User: The target is the F0F1 ATP synthase epsilon subunit from Metamycoplasma: MAKLFNITINTPDGLYLDEDIQIATFKTSQGYKGIMANATEFTAAIIPSKLILKYGDNTEKIYYVGTGIIHFKDNYMSIIINEISLTPLQKIKFEENEEAKKYSIIEQFSIKRNLIK
The starting binder is a nanobody: QVQLVESGGGLVQPGGSLRLSCAASGSISGALLSGWYRQAPGEQRESVASMGKSGKTYYADSVKGRFTISRDNAKNTVALQMNSLKPEDTAVYYCHAVYLLSSRLTWYWGQGTQVTVSS

Folding the sequences together gives this model.
């Protein structure tokens, strides 16, 4: 059995998801990242993309997300996100280079850099 | 645990100005992100302006050059100066802040303040 960790996802409307998963794959300004159990602590901004969750039975679920913040520590992944859906979000937000420009400012707020002193 | 209270909304003519203020009951300097969302009737909330802990800012394209976000850490407030207001700016404006509490991200929201831009 693959080692699992807990993920919670909150939206402006409250708790969206609270599950145990094997792998979370999400996009930052540096590209897609995959996180498994026992990864070291981090905080990052998520930009509009797919959020792919792999479960203990190796099934996968794909969510379409807007912008948000992810934190991982001690096998707890906590996400806040402004939009999430099982269907693709509004095309204009995801297909244009303007969308990347909008959300690149959030990556410039890099929590690692902003949390240091 | 943190409460956010907006003020400064109201009725204004096109081209006018308003200043929204958001008072936080906890330290606003401890927030990872703070700022303003708005919601017009029948629409989803949209981000208007945000400020990170370092003071770096984000603005939606629709408000750039007209709106300015600021933060006063001593007064625990975040403010939105809105100039050159247009009818499409009509919405309920919500203050928000994100904190990391007990290894969980917590998203706090204010009650909202109505902004109406009408001739």
């Amino acid at each position: 059995m693959a080692k699992l960790f807990n993920i919670t996802i909150n939206t402006p409307d409250g708790l969206y998801l609270d599950e145990d998963i094997q792998i979370a794959t999400f996009k930052t300004s540096q590209g897609y990242k995959g996180i498994m159990a026992n990864a070291t602590e981090f905080t990052a901004a998520i930009i509009p993309s797919k959020l792919i969750l792999k479960y203990g039975d190796n099934t996968e679920k794909i969510y379409y997300v807007g912008t948000g913040i992810i934190h991982f520590k001690d096998n707890y992944m906590s996400i806040i996100i402004n939009e999430i859906s099982l269907t693709p979000l509004q095309k204009i937000k995801f297909e244009e280079n303007e969308e990347a420009k909008k959300y690149s400012i959030i990556e410039q707020f890099s929590i690692k850099r902003n949390l240091i002193k | 645990q943190v409460q956010l209270v907006e003020s400064g909304g109201g009725l204004v003519q096109p081209g006018g100005s308003l200043r929204l203020s958001c008072a936080a009951s906890g330290s606003i300097s401890g927030a990872l992100l703070s700022g303003w969302y708005r919601q017009a009737p029948g629409e989803q909330r949209e981000s208007v302006a945000s400020m990170g802990k370092s003071g770096k800012t984000y603005y939606a394209d629709s408000v750039k050059g007209r709106f300015t976000i600021s933060r006063d850490n001593a007064k625990n407030t975040v403010a939105l100066q809105m100039n050159s207001l247009k009818p499409e700016d009509t919405a309920v404006y919500y203050c928000h802040a994100v904190y990391l509490l007990s290894s969980r991200l917590t998203w706090y929201w204010g009650q909202g303040t109505q902004v109406t831009v009408s001739s």
Where do they meet?

Reply: Mainly on a hydrophobic patch of the target's strands. In CDR3, binder L105 rests against target I69, I70, H71, S78 and I80, with V98 on target I80 and L100 on target H71. Binder L33 covers target I69, while W107 and W109 reach target P12. Numbering is sequential along each chain, not by an antibody scheme. All structures and binding changes here are predicted, not measured.

User: Each round makes binder replacements in the template, the best design so far. True or false: the Y58F, T106E variant binds about as well as the start?

Reply: False; it is predicted to bind far worse, with no reliable pose. In CDR2, Y58 lies against target K102 and I105, while T106 has no stable contact. A new charge beside L105 might disturb CDR3, but the contacts don't settle the cause.

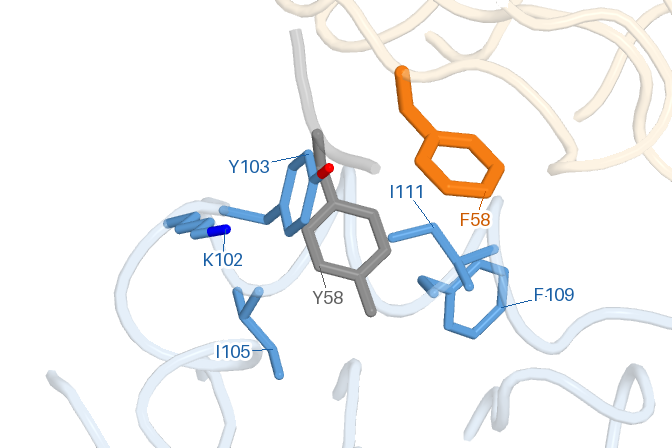
Y58F near target K102 and I105, with the old side chain gray, the new one orange and target residues blue. Here and below, any dashes link polar atoms that lie close in one sampled model; a bond that most other predictions lack is treated as absent in the text.

User: What is the expected effect of S34T with Y58F?

Reply: Essentially none. Position 34, in CDR1, stays off the target, and F58 keeps the tyrosine's contacts with target K102 and I105. The hydroxyl seems dispensable, which casts suspicion on T106E in the previous round. The start remains the template.

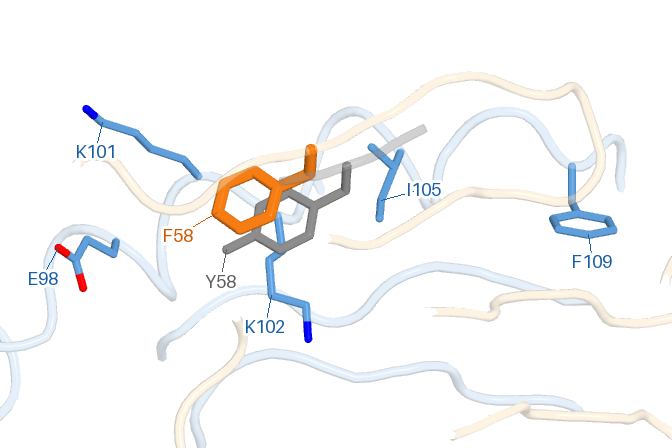
Y58F beside target K102, I105 and F109.

User: Is binding impaired by T57I with V98L?

Reply: Yes, severely, and the prediction finds no dependable pose. T57 in CDR2 only grazes target I105, whereas V98 sits on target I80. A longer leucine may crowd that spot, though either replacement could be responsible.

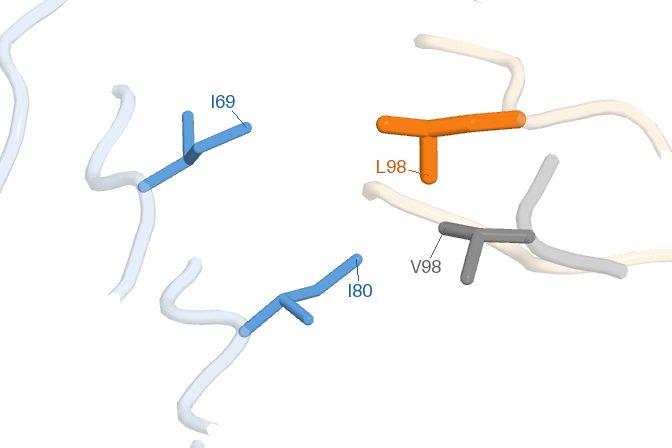
V98L near target I69 and I80.

User: Does S50T with L105F favour or disfavour binding?

Reply: It disfavours predicted binding and leaves the pose uncertain. S50 in CDR2 has no lasting contact, but L105 fits among the target's strands and forms a backbone hydrogen bond with target S78. A rigid ring may fit there less well.

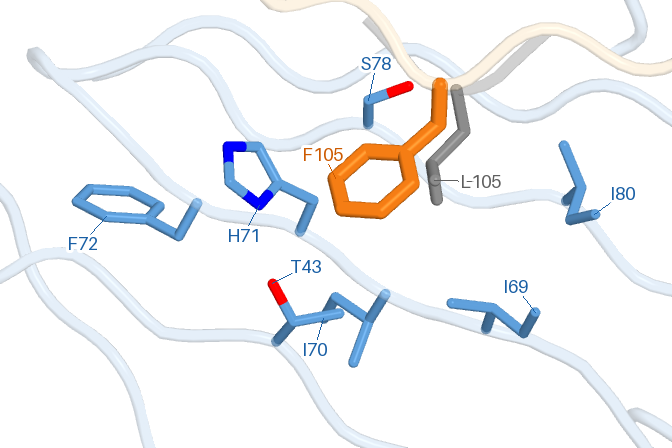
L105F among target I69, H71, S78 and I80.

User: Up, down or flat for G52F with Y58F?

Reply: Up, by a large predicted margin, and the binder takes a different pose. G52 in CDR2 offers no contact, whereas F52 lies on target A45, T67 and I69. Residue 58 moves from target K102 and I105 to target I47, P48 and T67. The two rings plausibly bury a largely nonpolar surface next to the CDR3 patch. Y58F brings no gain alongside S34T, so the new ring at 52 may be important, but it is not tested alone. This pair becomes the template.

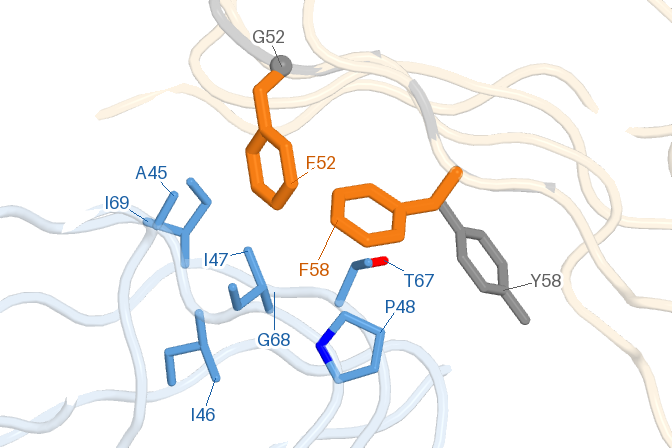
G52F and Y58F by target A45, I47, P48, T67 and I69.

User: True or false: adding K56S and S103G leaves binding about equal?

Reply: True, as predicted. Position 56 in CDR2 has no regular partner either way. In CDR3, S103 hydrogen-bonds to target K73, while G103 merely brushes target H71, so that bond appears expendable. The template stands.

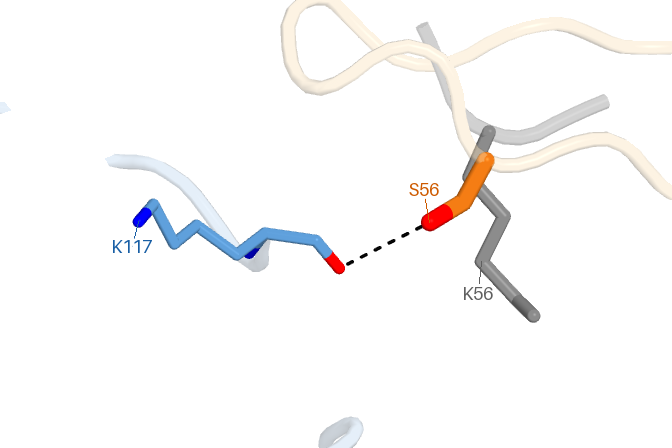
K56S with target K117.

User: What should I expect from L100P with S103R?

Reply: Much weaker predicted binding. P100 loses the leucine's contact with target H71, and R103 trades the bond to target K73 for contact with target D74 and Y76. Binder R104 gains hydrogen bonds to target N6 and T8, but binder S47 loses its bond to target N82, and F52 and F58 lose target T67 and I47, respectively. Proline may reshape the loop, with the new bonds failing to repay the lost packing.

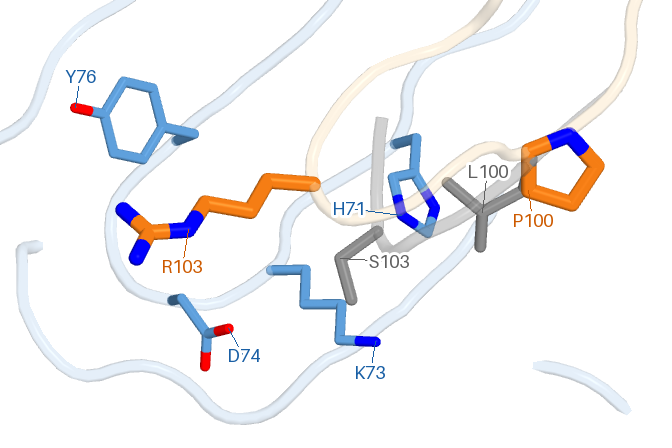
L100P and S103R near target H71, K73, D74 and Y76.

User: Do F52M and Y59R impair binding?

Reply: Yes, the prediction is weaker. M52 keeps target A45 but loses T67 and I69. Binder L33 also leaves target G68, though binder L32 gains target T43. In CDR2, R59 turns a glancing contact with target K93 into a salt bridge with target E95. That apparently cannot make up for a flexible chain covering less surface than the ring.

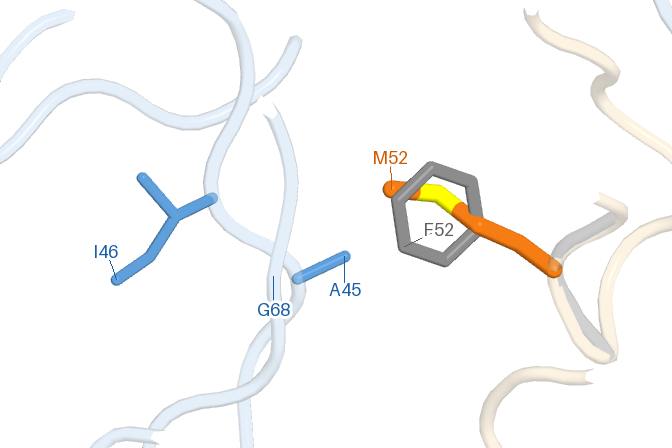
F52M beside target A45, I46 and G68.

User: Do S50N and K56S favour or disfavour binding?

Reply: Neither, in the prediction. In this pose S50 hydrogen-bonds to target T67, which N50 hardly reaches, and S56 stays clear of the target. Binder F52 slips off target T67 as binder L32 picks up target T43. Such small exchanges seem tolerated, and the template is unchanged.

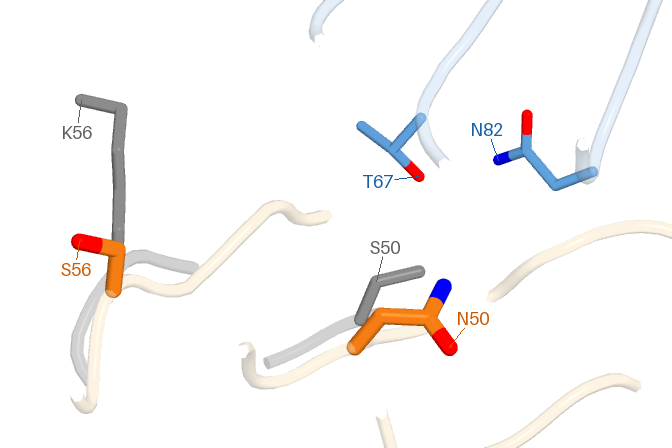
S50N and K56S, with target T67 and N82.

User: Up, down or flat for S103D with L105H?

Reply: Sharply down, with no trustworthy pose predicted. Aspartate might in principle pair with target K73, the partner of S103. Histidine, however, brings a polar ring to where L105 nestles against target I69 and I80, which is probably costly.

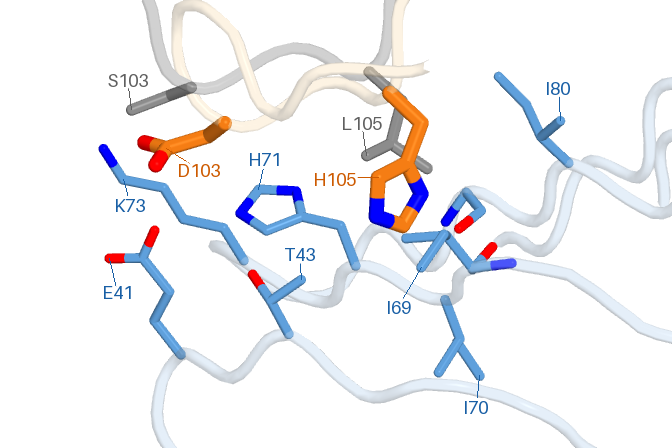
S103D and L105H near target I69, H71, K73 and I80.

User: True or false: the Y59E, L105W variant matches the template?

Reply: False; modelled binding is far worse and the pose is unresolved. Y59 only skims target K93, whereas L105 is surrounded by target I69, H71, S78 and I80. Tryptophan is hydrophobic but may be too bulky there, and the new charge at 59 could contribute too.

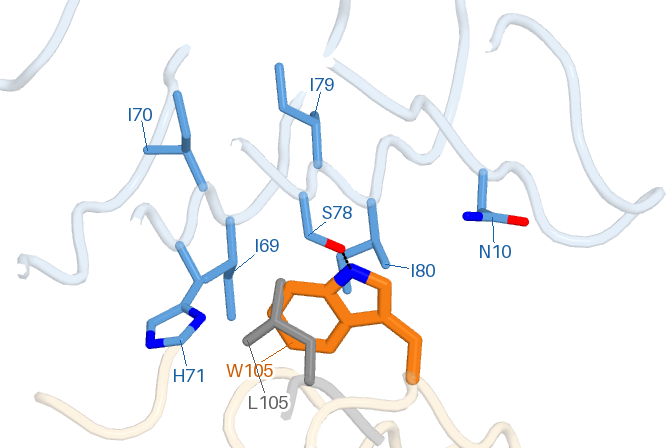
L105W among target I69, H71, S78 and I80.

User: What is the expected effect of S34T with W107E?

Reply: It is expected to enhance binding, and both replacements join the template. T34 still has no stable contact. In CDR3, W107 touches target T11, P12 and I80, while E107 keeps only I80. The contacts don't explain this gain or say which replacement supplies it, but the large ring is evidently not required.

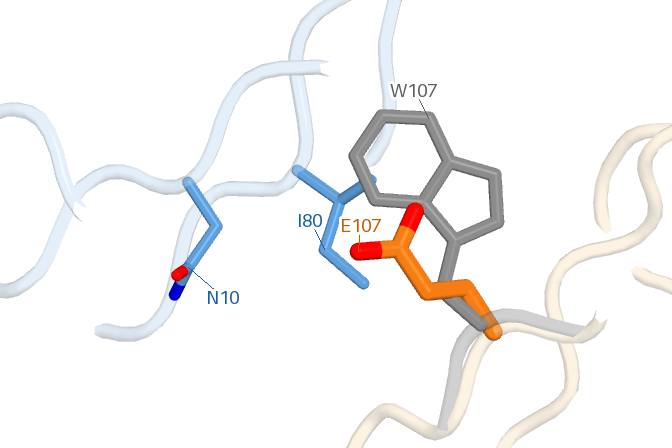
W107E near target N10 and I80.

User: Is binding impaired by F52Y with G55E?

Reply: No, it is predicted to be preserved. Y52 keeps the ring's contacts with target A45, T67 and I69, adds I47, and hydrogen-bonds to the target backbone at I46 and G68. In CDR2, E55 just reaches target N97, where glycine touches nothing. The new bonds may only repay the cost of taking a hydroxyl out of water. The template keeps F52 and G55.

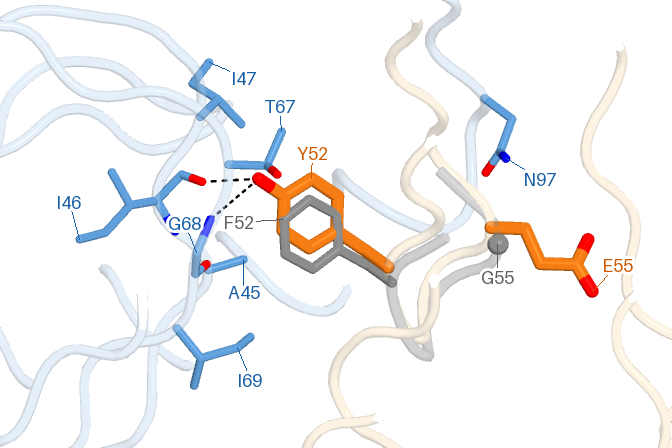
F52Y and G55E, with target A45, I46, G68 and N97.

User: Does F58K with L105I favour or disfavour binding?

Reply: It strongly disfavours it in the model, and no convincing pose emerges. Lysine puts a charge in place of the ring covering target I47, P48 and T67. Isoleucine branches closer to the backbone than leucine, which may spoil the fit against the target's strands. Either could hurt.

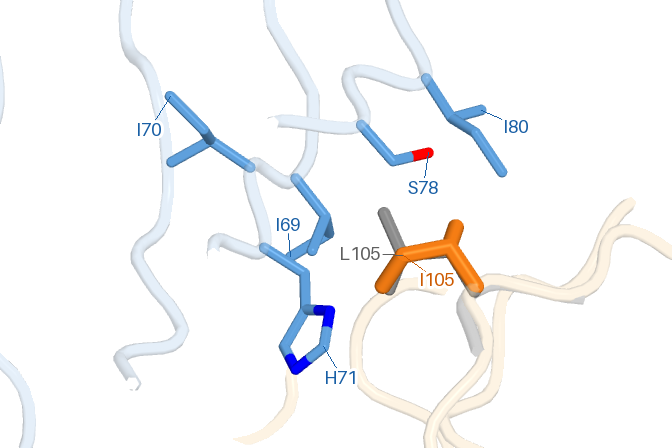
L105I among target I69, I70, H71, S78 and I80.

User: Up, down or flat for G55Y with K56W?

Reply: Far down, without a reliable predicted pose. Neither original residue holds the target, so lost contacts don't explain it. Two large rings might obstruct docking or distort the CDR2 loop that presents F52 and F58.

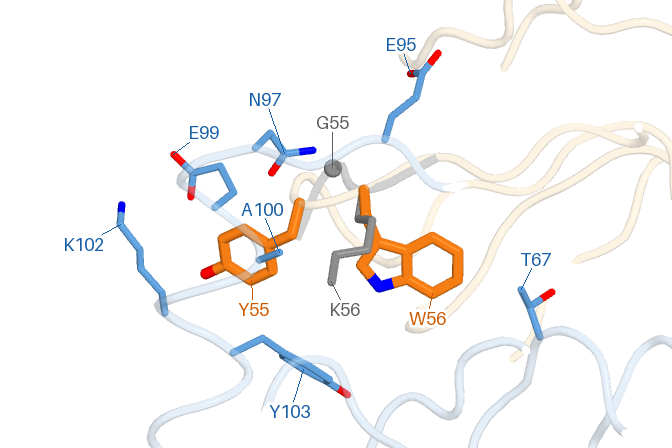
G55Y and K56W near target N97, E99, K102 and Y103.

User: True or false: F52L with L100F binds about as well as the template?

Reply: False; it is computed to bind much worse, with no settled pose. Leucine removes the flat ring lying on target A45, T67 and I69, while phenylalanine enlarges the residue against target H71. Both remain hydrophobic, which suggests that shape matters at one or both positions.

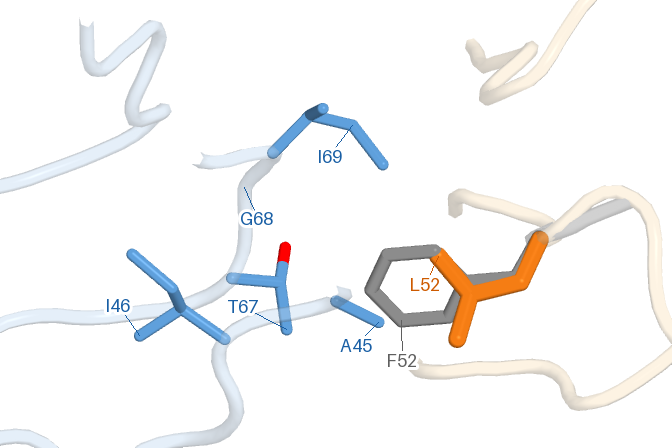
F52L beside target A45, T67 and I69.

User: What is expected of S54D with L100G?

Reply: A large drop in predicted binding. Position 54 in CDR2 makes no stable contact before or after. G100 gives up target H71, and binder S103 loses its hold on target K73. Since that bond seems expendable, the missing leucine or a floppier CDR3 is a likelier cause, though the added charge may matter.

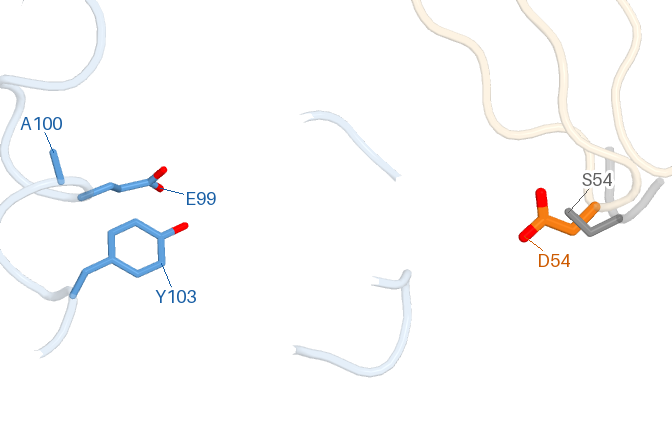
S54D near target E99, A100 and Y103.

User: Do L105I and T106S impair binding?

Reply: Yes, heavily, and the predicted pose is again uncertain. T106 only grazes target I80, and serine removes just a methyl group. L105 touches target I69, I70, H71, S78 and I80. With both L105I variants faring badly, leucine's particular shape seems to matter.

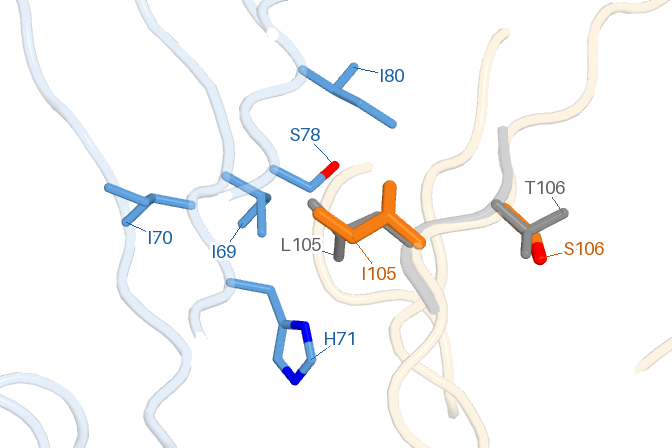
L105I and T106S by target I69, H71, S78 and I80.

User: Which design is best overall?

Reply: The one carrying S34T, G52F, Y58F and W107E, predicted to bind far better than the start, with a confidently modelled interface: QVQLVESGGGLVQPGGSLRLSCAASGSISGALLTGWYRQAPGEQRESVASMFKSGKTFYADSVKGRFTISRDNAKNTVALQMNSLKPEDTAVYYCHAVYLLSSRLTEYWGQGTQVTVSS

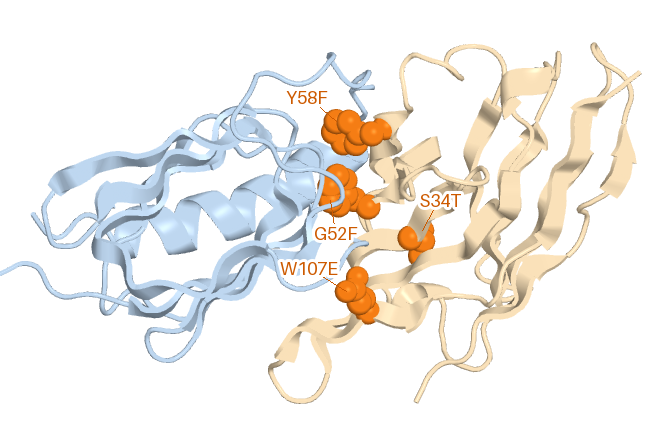
The final complex, with the target pale blue, the binder pale orange and side chains that differ from the start as orange spheres.

User: What does this target want from a binder?

Reply: The predictions favour well-fitted hydrophobic side chains on two neighbouring patches. On the first, CDR3 places L105 among target I69, I70, H71, S78 and I80, with V98 on target I69 and I80 and L100 on target H71. On the second, CDR2 supplies aromatic rings: phenylalanine or tyrosine at 52 over target A45, T67 and I69, and F58 over target I47, P48 and T67. Binder L32 and L33 add cover at target I69, while framework Y37, S47 and W109 meet target P12 or N82.

Glutamate suits binder position 107 in the best design, and the side-chain hydrogen bonds from 50 and 103 seem optional. Extra polar bonds do not appear to compensate for lost packing.

The predictions argue against changing binder V98, L100 or L105, removing the ring at 52 or 58, or crowding 55 and 56 with large aromatics. Because every replacement comes in a pair, these position-by-position preferences remain inferences.